Target, a DUF3805 domain-containing protein from Flavobacterium: MKQLNIPFKLGMQYDNWEFDLEVTKDRIEDCDSYIYMGKKFNKFLNYSKYKTELIFNLDVLEAVLISFENSNSDYNELSEIVNLKLNCFSETLENNEVKICRFVTKSNEVWILETTSNLYLLVSNIKYSLDIINSLLC

Starting binder, a nanobody (VHH): EVQLLESGGGEVQPGGSLRLSCAASGFTLSDYPPHWYRQAPGKQREWVSTIDEGGKTWYAESVKGRFTISRDNAKNTLYLQMSSLRAEDTAVYYCARLEIKVPNGLVWGQGTLVTVKP

Predicted structure:
């Protein structure tokens, strides 16, 4: 996602990253999950402590999930920065358990989700975004 | 029960026009930003247009200037006026809205087919 300085482009093939990926438990059906362990993504916006999960279907990158602990992150700060950088339609949802901000770009979605324990930023196509969000709420 | 029902699809010649409708029930359309999406054969579903709670309109670059989204609050109905239609506009068109209840994320209609004949 170039606008957010995320070096992973959806639709790229697995072999672009093959030496930088560590297998992890699959998050959603029909997709393979990996943790990015490479050196080209050590800072995201004003954050330097986070986990990056790459989610592939049939060796094609379909989603990028960035995870932060709540103690090292701020939902309002992240959502304001992303809103300024994307300059696109956005909508928010909130209940007693979660805060969600959703940004609609050309063919992708960007979601920001705060749970009791973590803050997440998801870049995904629409086919998988809801399944990934649901996996984070269980 | 929240429902969205699209209509108005059909066959049209290049350069032609169609008006799609989405009848909403189980919720008040003006309380949630409704969206139009489309899915061409063999392609991923893509965003087309949104009208927000304040009435501001947003369009994908591929349809800007050709499509117009509108809402009739009295009829609880969303519209998409399509003009200058091209072959690449052939798709099933869906209306959708974000659902506050997790995990259902987005609620979709069943879709209406638009075919622009070559």
């Amino acid at each position: 996602m170039k606008q957010l300085n995320i070096p992973f482009k959806l639709g790229m093939q697995y072999d672009n990253w093959e030496f930088d990926l560590e297998v992890t438990k699959d998050r959603i059906e029909d997709c393979d999950s990996y943790i990015y362990m490479g050196k080209k993504f050590n800072k995201f916006l004003n954050y330097s402590k986070y986990k990056t999960e790459l989610i592939f279907n049939l060796d094609v990158l379909e989603a990028v999930l960035i995870s932060f602990e709540n103690s090292n992150s701020d939902y309002n700060e992240l959502s304001e920065i992303v809103n300024l950088k994307l300059n696109c339609f956005s909508e928010t949802l909130e209940n007693n358990e979660v805060k969600i901000c959703r940004f609609v770009t050309k063919s992708n979605e960007v979601w920001i989700l705060e749970t009791t324990s973590n803050l997440y930023l998801l870049v995904s196509n629409i086919k998988y975004s809801l399944d990934i969000i649901n996996s984070l709420l269980c | 029960e929240v429902q969205l029902l699209e209509s108005g699809g059909g066959e049209v010649q290049p350069g032609g026009s169609l008006r799609l409708s989405c009848a909403a029930s189980g919720f008040t359309l003006s309380d949630y930003p409704p969206h139009w999406y489309r899915q061409a054969p063999g392609k991923q579903r893509e965003w087309v247009s949104t009208i927000d709670e304040g009435g501001k309109t947003w369009y994908a670059e591929s349809v800007k200037g050709r499509f117009t989204i509108s809402r009739d609050n009295a009829k609880n109905t969303l519209y998409l006026q399509m003009s200058s239609l091209r072959a690449e506009d052939t798709a099933v068109y869906y209306c959708a809205r974000l659902e506050i209840k997790v995990p259902n994320g987005l609620v979709w209609g069943q879709g209406t087919l638009v075919t622009v004949k070559p």

The site combined a strand surface, including target E91, L93, I100, R102, V104 and W111, with a loop bearing C88 and F89 and a helical stretch bearing I126, L130, I133 and N134. In the starting design, binder P33, H35, T50 and W58 gathered around target F89, while CDR3 reached across the strands and the helix. The binder's framework also took part, through Y37, W47 and W108. Numbering is sequential along each chain and follows no antibody scheme.

All structures and binding effects described here are computed predictions, and none was measured in an experiment. Each round tested a mutation against the best design up to that point, called the parent.

Round 1 tested H35S in CDR1, where the histidine lay against target F89 and hydrogen-bonded to target E91. Following H35S, predicted binding to the target was reduced. The variant could not be placed on the target with confidence, so its contacts were unknown. Serine was probably too short to reach E91 or to cover F89 as the imidazole ring had. H35 was kept.

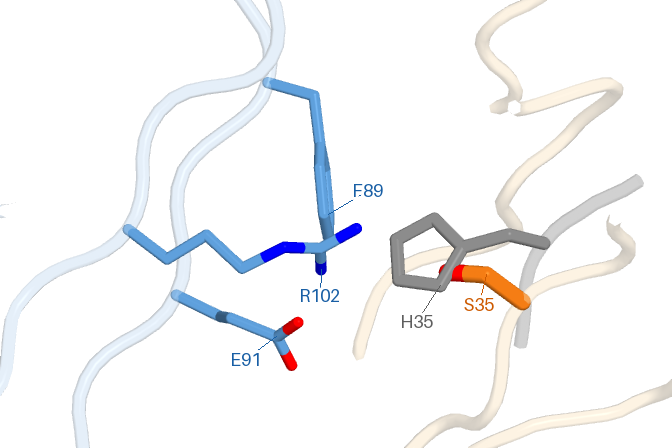
H35S beside target F89, E91 and R102, with the old side chain in gray, the new one in orange and the target's residues in blue. Here and below, any dashes link polar atoms that lie close in one sampled model; the text goes by what most predictions agree on, which may be fewer bonds.

Round 2 made P103E in CDR3. The proline's contact was a hydrogen bond from its backbone to target N134. Our calculations indicated that P103E was roughly neutral toward complex formation. The glutamate only grazed N134, and binder L106 lost its contact with target L130. The position seemed to lie at the rim of the interface, where a charge could stay in water at little cost or benefit. The parent was unchanged.

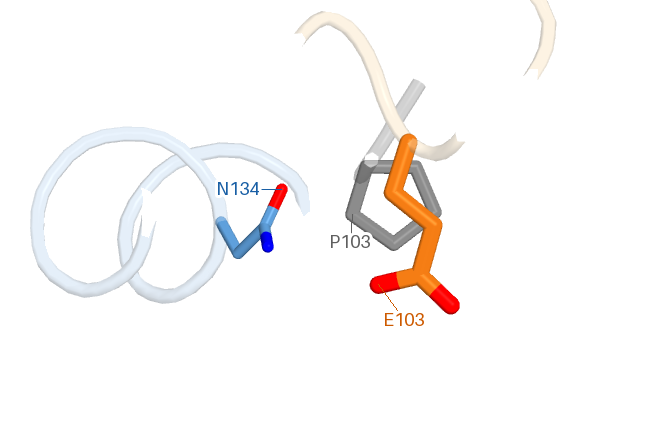
P103E beside target N134.

Round 3 introduced L98R, replacing a CDR3 leucine that nestled among target E91, L93, R102 and W111. Engineered into the parent, the mutation was predicted to loosen binding. No reliable bound arrangement emerged. A likely explanation was that a long, positively charged side chain was ill suited to nonpolar L93 and W111 and to the like charge of R102, even with E91 nearby. Leucine stayed.

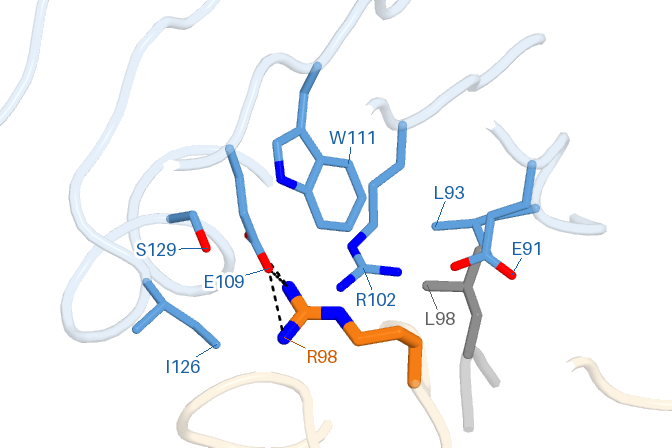
L98R among target E91, L93, R102, E109 and W111.

Round 4 tried L98F on the same leucine, with its contacts to target E91, L93, R102 and W111. Following this mutation, computed binding was essentially unaltered. The phenylalanine rested on R102 alone, while binder H35 lost its hydrogen bond to target E91 and binder L106 came away from target L130. A nonpolar ring lying against the arginine may have offset these losses, although the contacts did not fully explain the even result. The mutation was not carried forward.

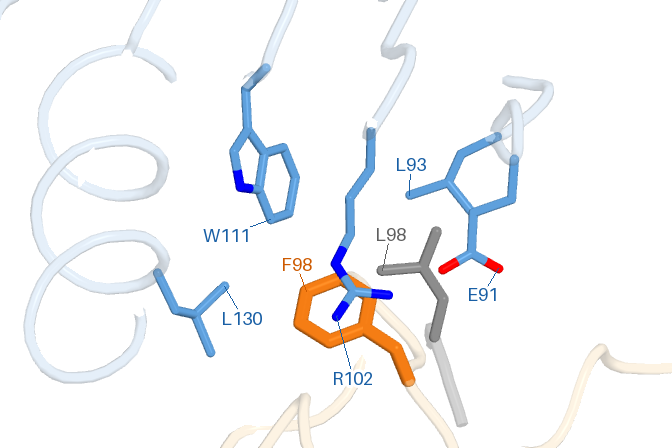
L98F among target E91, L93, R102, W111 and L130.

Round 5 put a smaller, polar ring, L98H, in the leucine's place between target E91, L93, R102 and W111. The calculations indicated that L98H disfavored complex formation. They gave no trustworthy placement of the variant. Since phenylalanine had been tolerated, polarity was a more plausible cause than ring shape: partly burying histidine's nitrogens is costly unless they find hydrogen-bond partners. The starting design remained the parent.

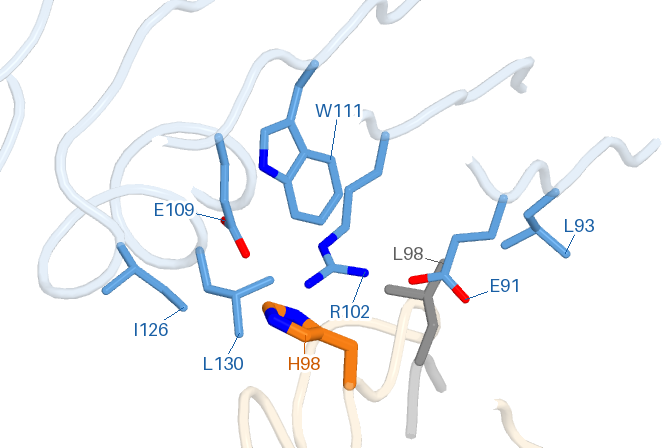
L98H among target E91, L93, R102, E109 and W111.

Round 6 returned to CDR1 with P33L, at a proline that sat against target F89. In the parent background, P33L loosened modelled binding. The binding geometry was too uncertain to assign new contacts. Leucine may have been too bulky for the space beside F89, or the loop may have depended on proline's rigidity to present its neighbors. P33 was retained.

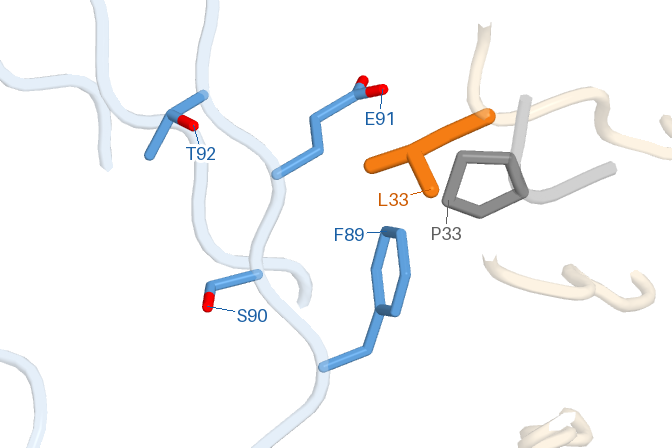
P33L beside target F89, S90, E91 and T92.

Round 7 tested L106M late in CDR3, where the leucine touched target R102, I126 and L130. Following L106M, predicted binding to the target was enhanced. Methionine kept only the L130 contact, and binder L98 no longer touched target R102, so the contacts did not account for the gain. One possibility was that a flexible, unbranched side chain settled against the helix with less strain. The L106M variant became the parent.

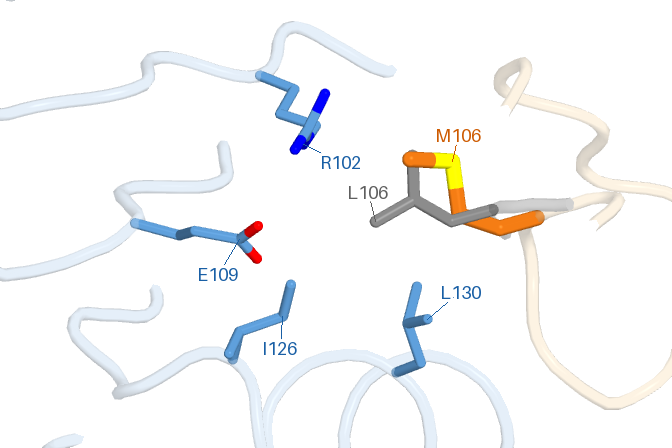
L106M near target R102, E109, I126 and L130.

Round 8 made P103H, replacing the proline whose backbone hydrogen-bonded to target N134. Our calculations indicated that P103H favored complex formation with the target. Histidine made only glancing contact with N134, as glutamate had, and nothing in the contacts explained the difference. Removing proline was unlikely to be the whole reason, because P103E had removed it too. The mutation was carried forward, making the parent P103H/L106M.

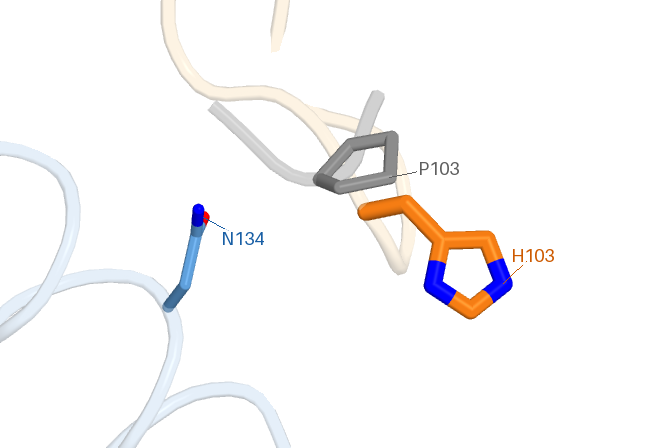
P103H beside target N134.

Round 9 introduced M106I at the methionine that leaned on target L130. Engineered into the parent, this mutation loosened predicted binding. Isoleucine still met L130, so the difference did not come from a change of partner. With methionine also ranking above leucine, the result suggested that branched side chains fitted this spot less comfortably. M106 was kept.

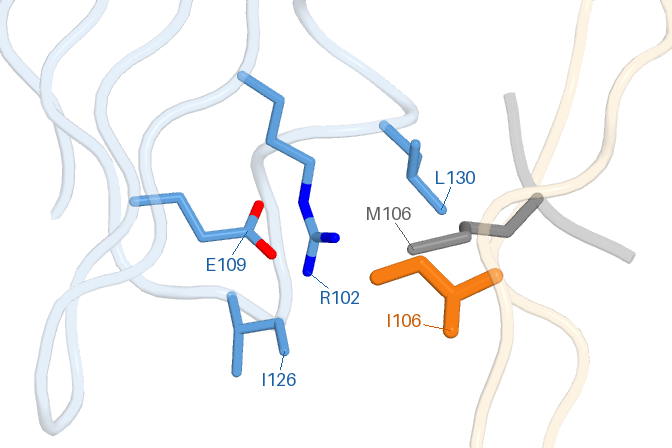
M106I near target R102, E109, I126 and L130.

Round 10 moved to CDR2 with W58V. The tryptophan lay over target C88 and F89. Following W58V, computed binding was greatly reduced. The variant had no dependable position on the target. Valine is hydrophobic but has neither the reach nor the flat face of an indole, and it probably left this target loop largely uncovered. The parent retained W58.

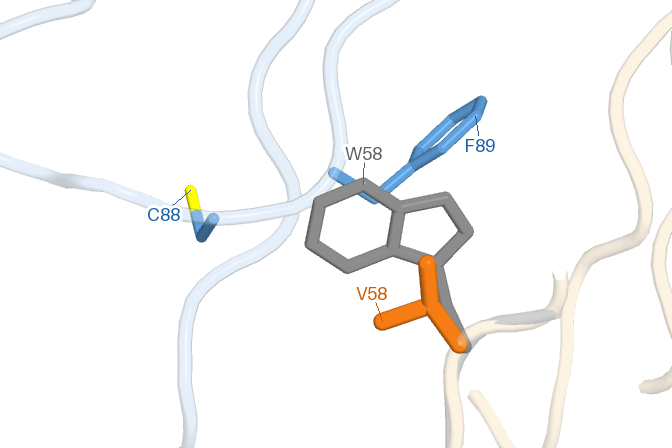
W58V beside target C88 and F89, with the variant laid onto the parent's pose.

Round 11 tested M106E, exchanging the methionine on target L130 for a charged side chain of similar length. By our calculations, M106E strongly disfavored complex formation. Glutamate still touched L130, but the binder shifted on the target. Binder W47 gained a backbone-to-backbone hydrogen bond with target K106, binder I100 reached target W111, and binder H35 lost its hydrogen bond to target E91. The cost of holding a carboxylate against a nonpolar helix surface probably outweighed the new contacts. Methionine again stayed.

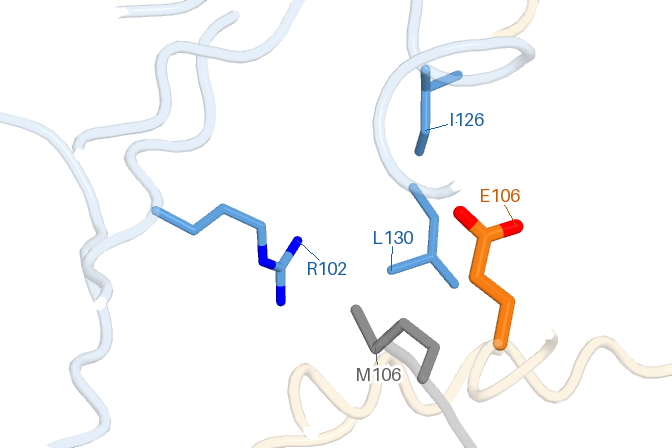
M106E near target R102, I126 and L130.

Round 12 made N104L in CDR3, where the binder's asparagine only brushed target N134. Built into the parent, N104L was predicted to tighten binding by a large margin. The leucine settled among target I100, W111, L130 and I133, and its backbone hydrogen-bonded to target N134. Binder Q44 also gained a hydrogen bond to target N125, while binder I100 left target I100 and binder M106 left target L130. The gain most likely came from filling a hydrophobic pocket between the strands and the helix that asparagine had not used. The parent became P103H/N104L/L106M.

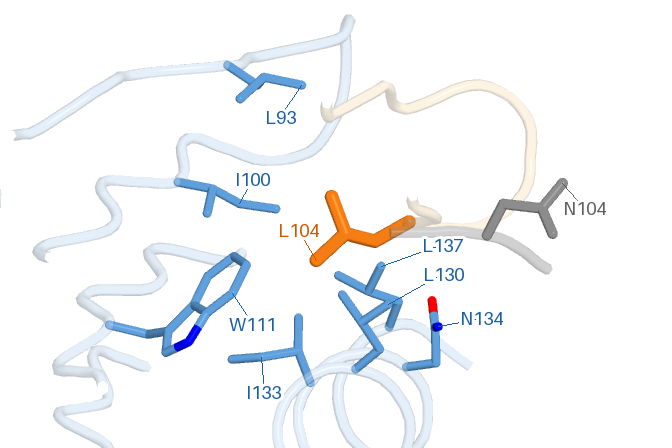
N104L among target I100, W111, L130, I133 and N134.

Round 13 used L104G to remove the side chain that contacted target I100, W111, L130 and I133. Following L104G, modelled binding was reduced. Glycine preserved the backbone hydrogen bond to target N134 but none of the packing, and the bond between binder Q44 and target N125 disappeared. This supported the inference that the leucine side chain supplied something the backbone bond alone could not. L104 was retained.

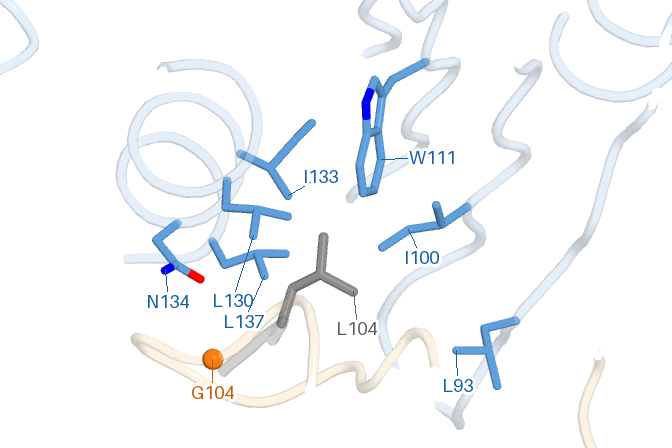
L104G among target I100, W111, L130, I133 and N134.

Round 14 tested G105P at the neighboring glycine, which had only marginal contact with target L130. Our calculations indicated that G105P was about neutral toward complex formation. Proline lay against target L130 and I133. Elsewhere, binder Y32 met target L93, binder Y37 hydrogen-bonded to target E109, and binder Q44 traded its bond to target N125 for contact with target K127. Binder L104, however, lost touch with target I100 and W111. The added contacts seemed to be balanced by poorer seating of that leucine, and the mutation was not adopted.

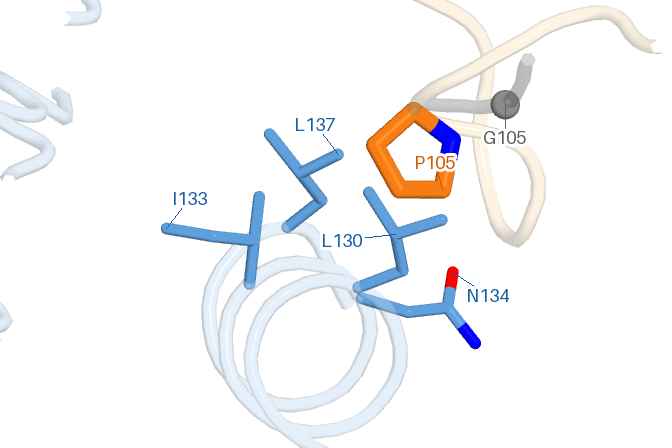
G105P beside target L130, I133, N134 and L137.

Round 15 introduced L98Y. In this parent, the leucine touched target E91, L93 and W111. Engineered into it, L98Y loosened predicted binding. Tyrosine contacted target L93, R102, W111 and L130 and hydrogen-bonded to R102, and binder I100 reached target E94. Meanwhile, binder H35 lost a hydrogen bond it had made to R102 in the parent, and binder L104 came off target I100. The hydroxyl-bearing ring may have competed with H35 and crowded L104. Like arginine and histidine in the earlier background, it brought a polar group to a position that appeared to prefer hydrocarbon. L98 was kept.

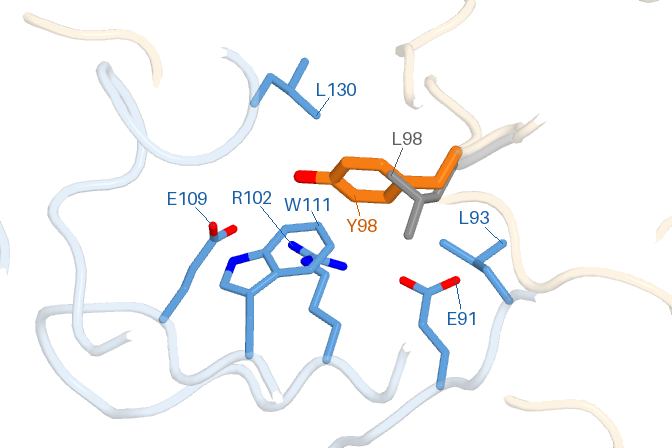
L98Y among target E91, L93, R102, W111 and L130.

The best design overall was P103H/N104L/L106M. It ranked far above the start in predicted binding, and its interface was modelled with moderate confidence.

Final sequence: EVQLLESGGGEVQPGGSLRLSCAASGFTLSDYPPHWYRQAPGKQREWVSTIDEGGKTWYAESVKGRFTISRDNAKNTLYLQMSSLRAEDTAVYYCARLEIKVHLGMVWGQGTLVTVKP

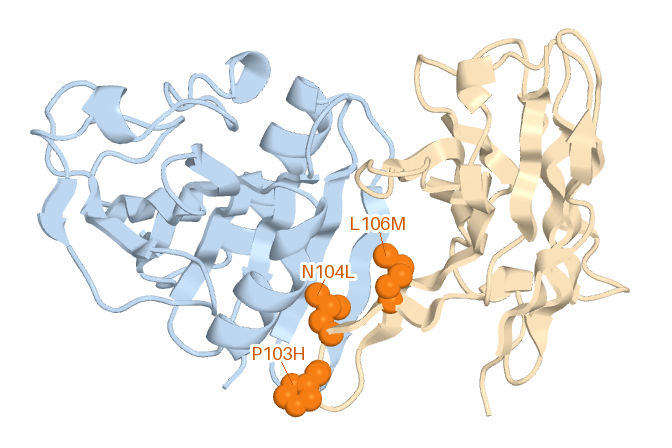
The whole final complex, with the target in pale blue, the binder in pale orange and the side chains of P103H/N104L/L106M as orange spheres.

Taken together, the predictions favored a binder that covered both the target's F89 loop and the hydrophobic surface between its strands and helix. At the loop, they favored a broad aromatic side chain at binder 58, a compact proline at 33, and a histidine at 35 that could touch target F89 while hydrogen-bonding to target E91 and R102. On the hydrophobic surface, they favored leucine at binder 98, where phenylalanine was tolerated, and leucine at binder 104 to reach target I100, W111, L130 and I133. Methionine at binder 106 and histidine at 103 were preferred for reasons the contacts left unclear. Binder Y37, Q44, W47, T50 and I100 also lined the final interface but were not varied.

The changes to avoid, by these predictions, were shrinking binder 35, 58 or 104, replacing proline with leucine at 33, placing polar or charged groups at 98, and using a branched or, above all, an acidic side chain at 106. Extra contacts brought no predicted advantage when they came with looser packing of binder L104.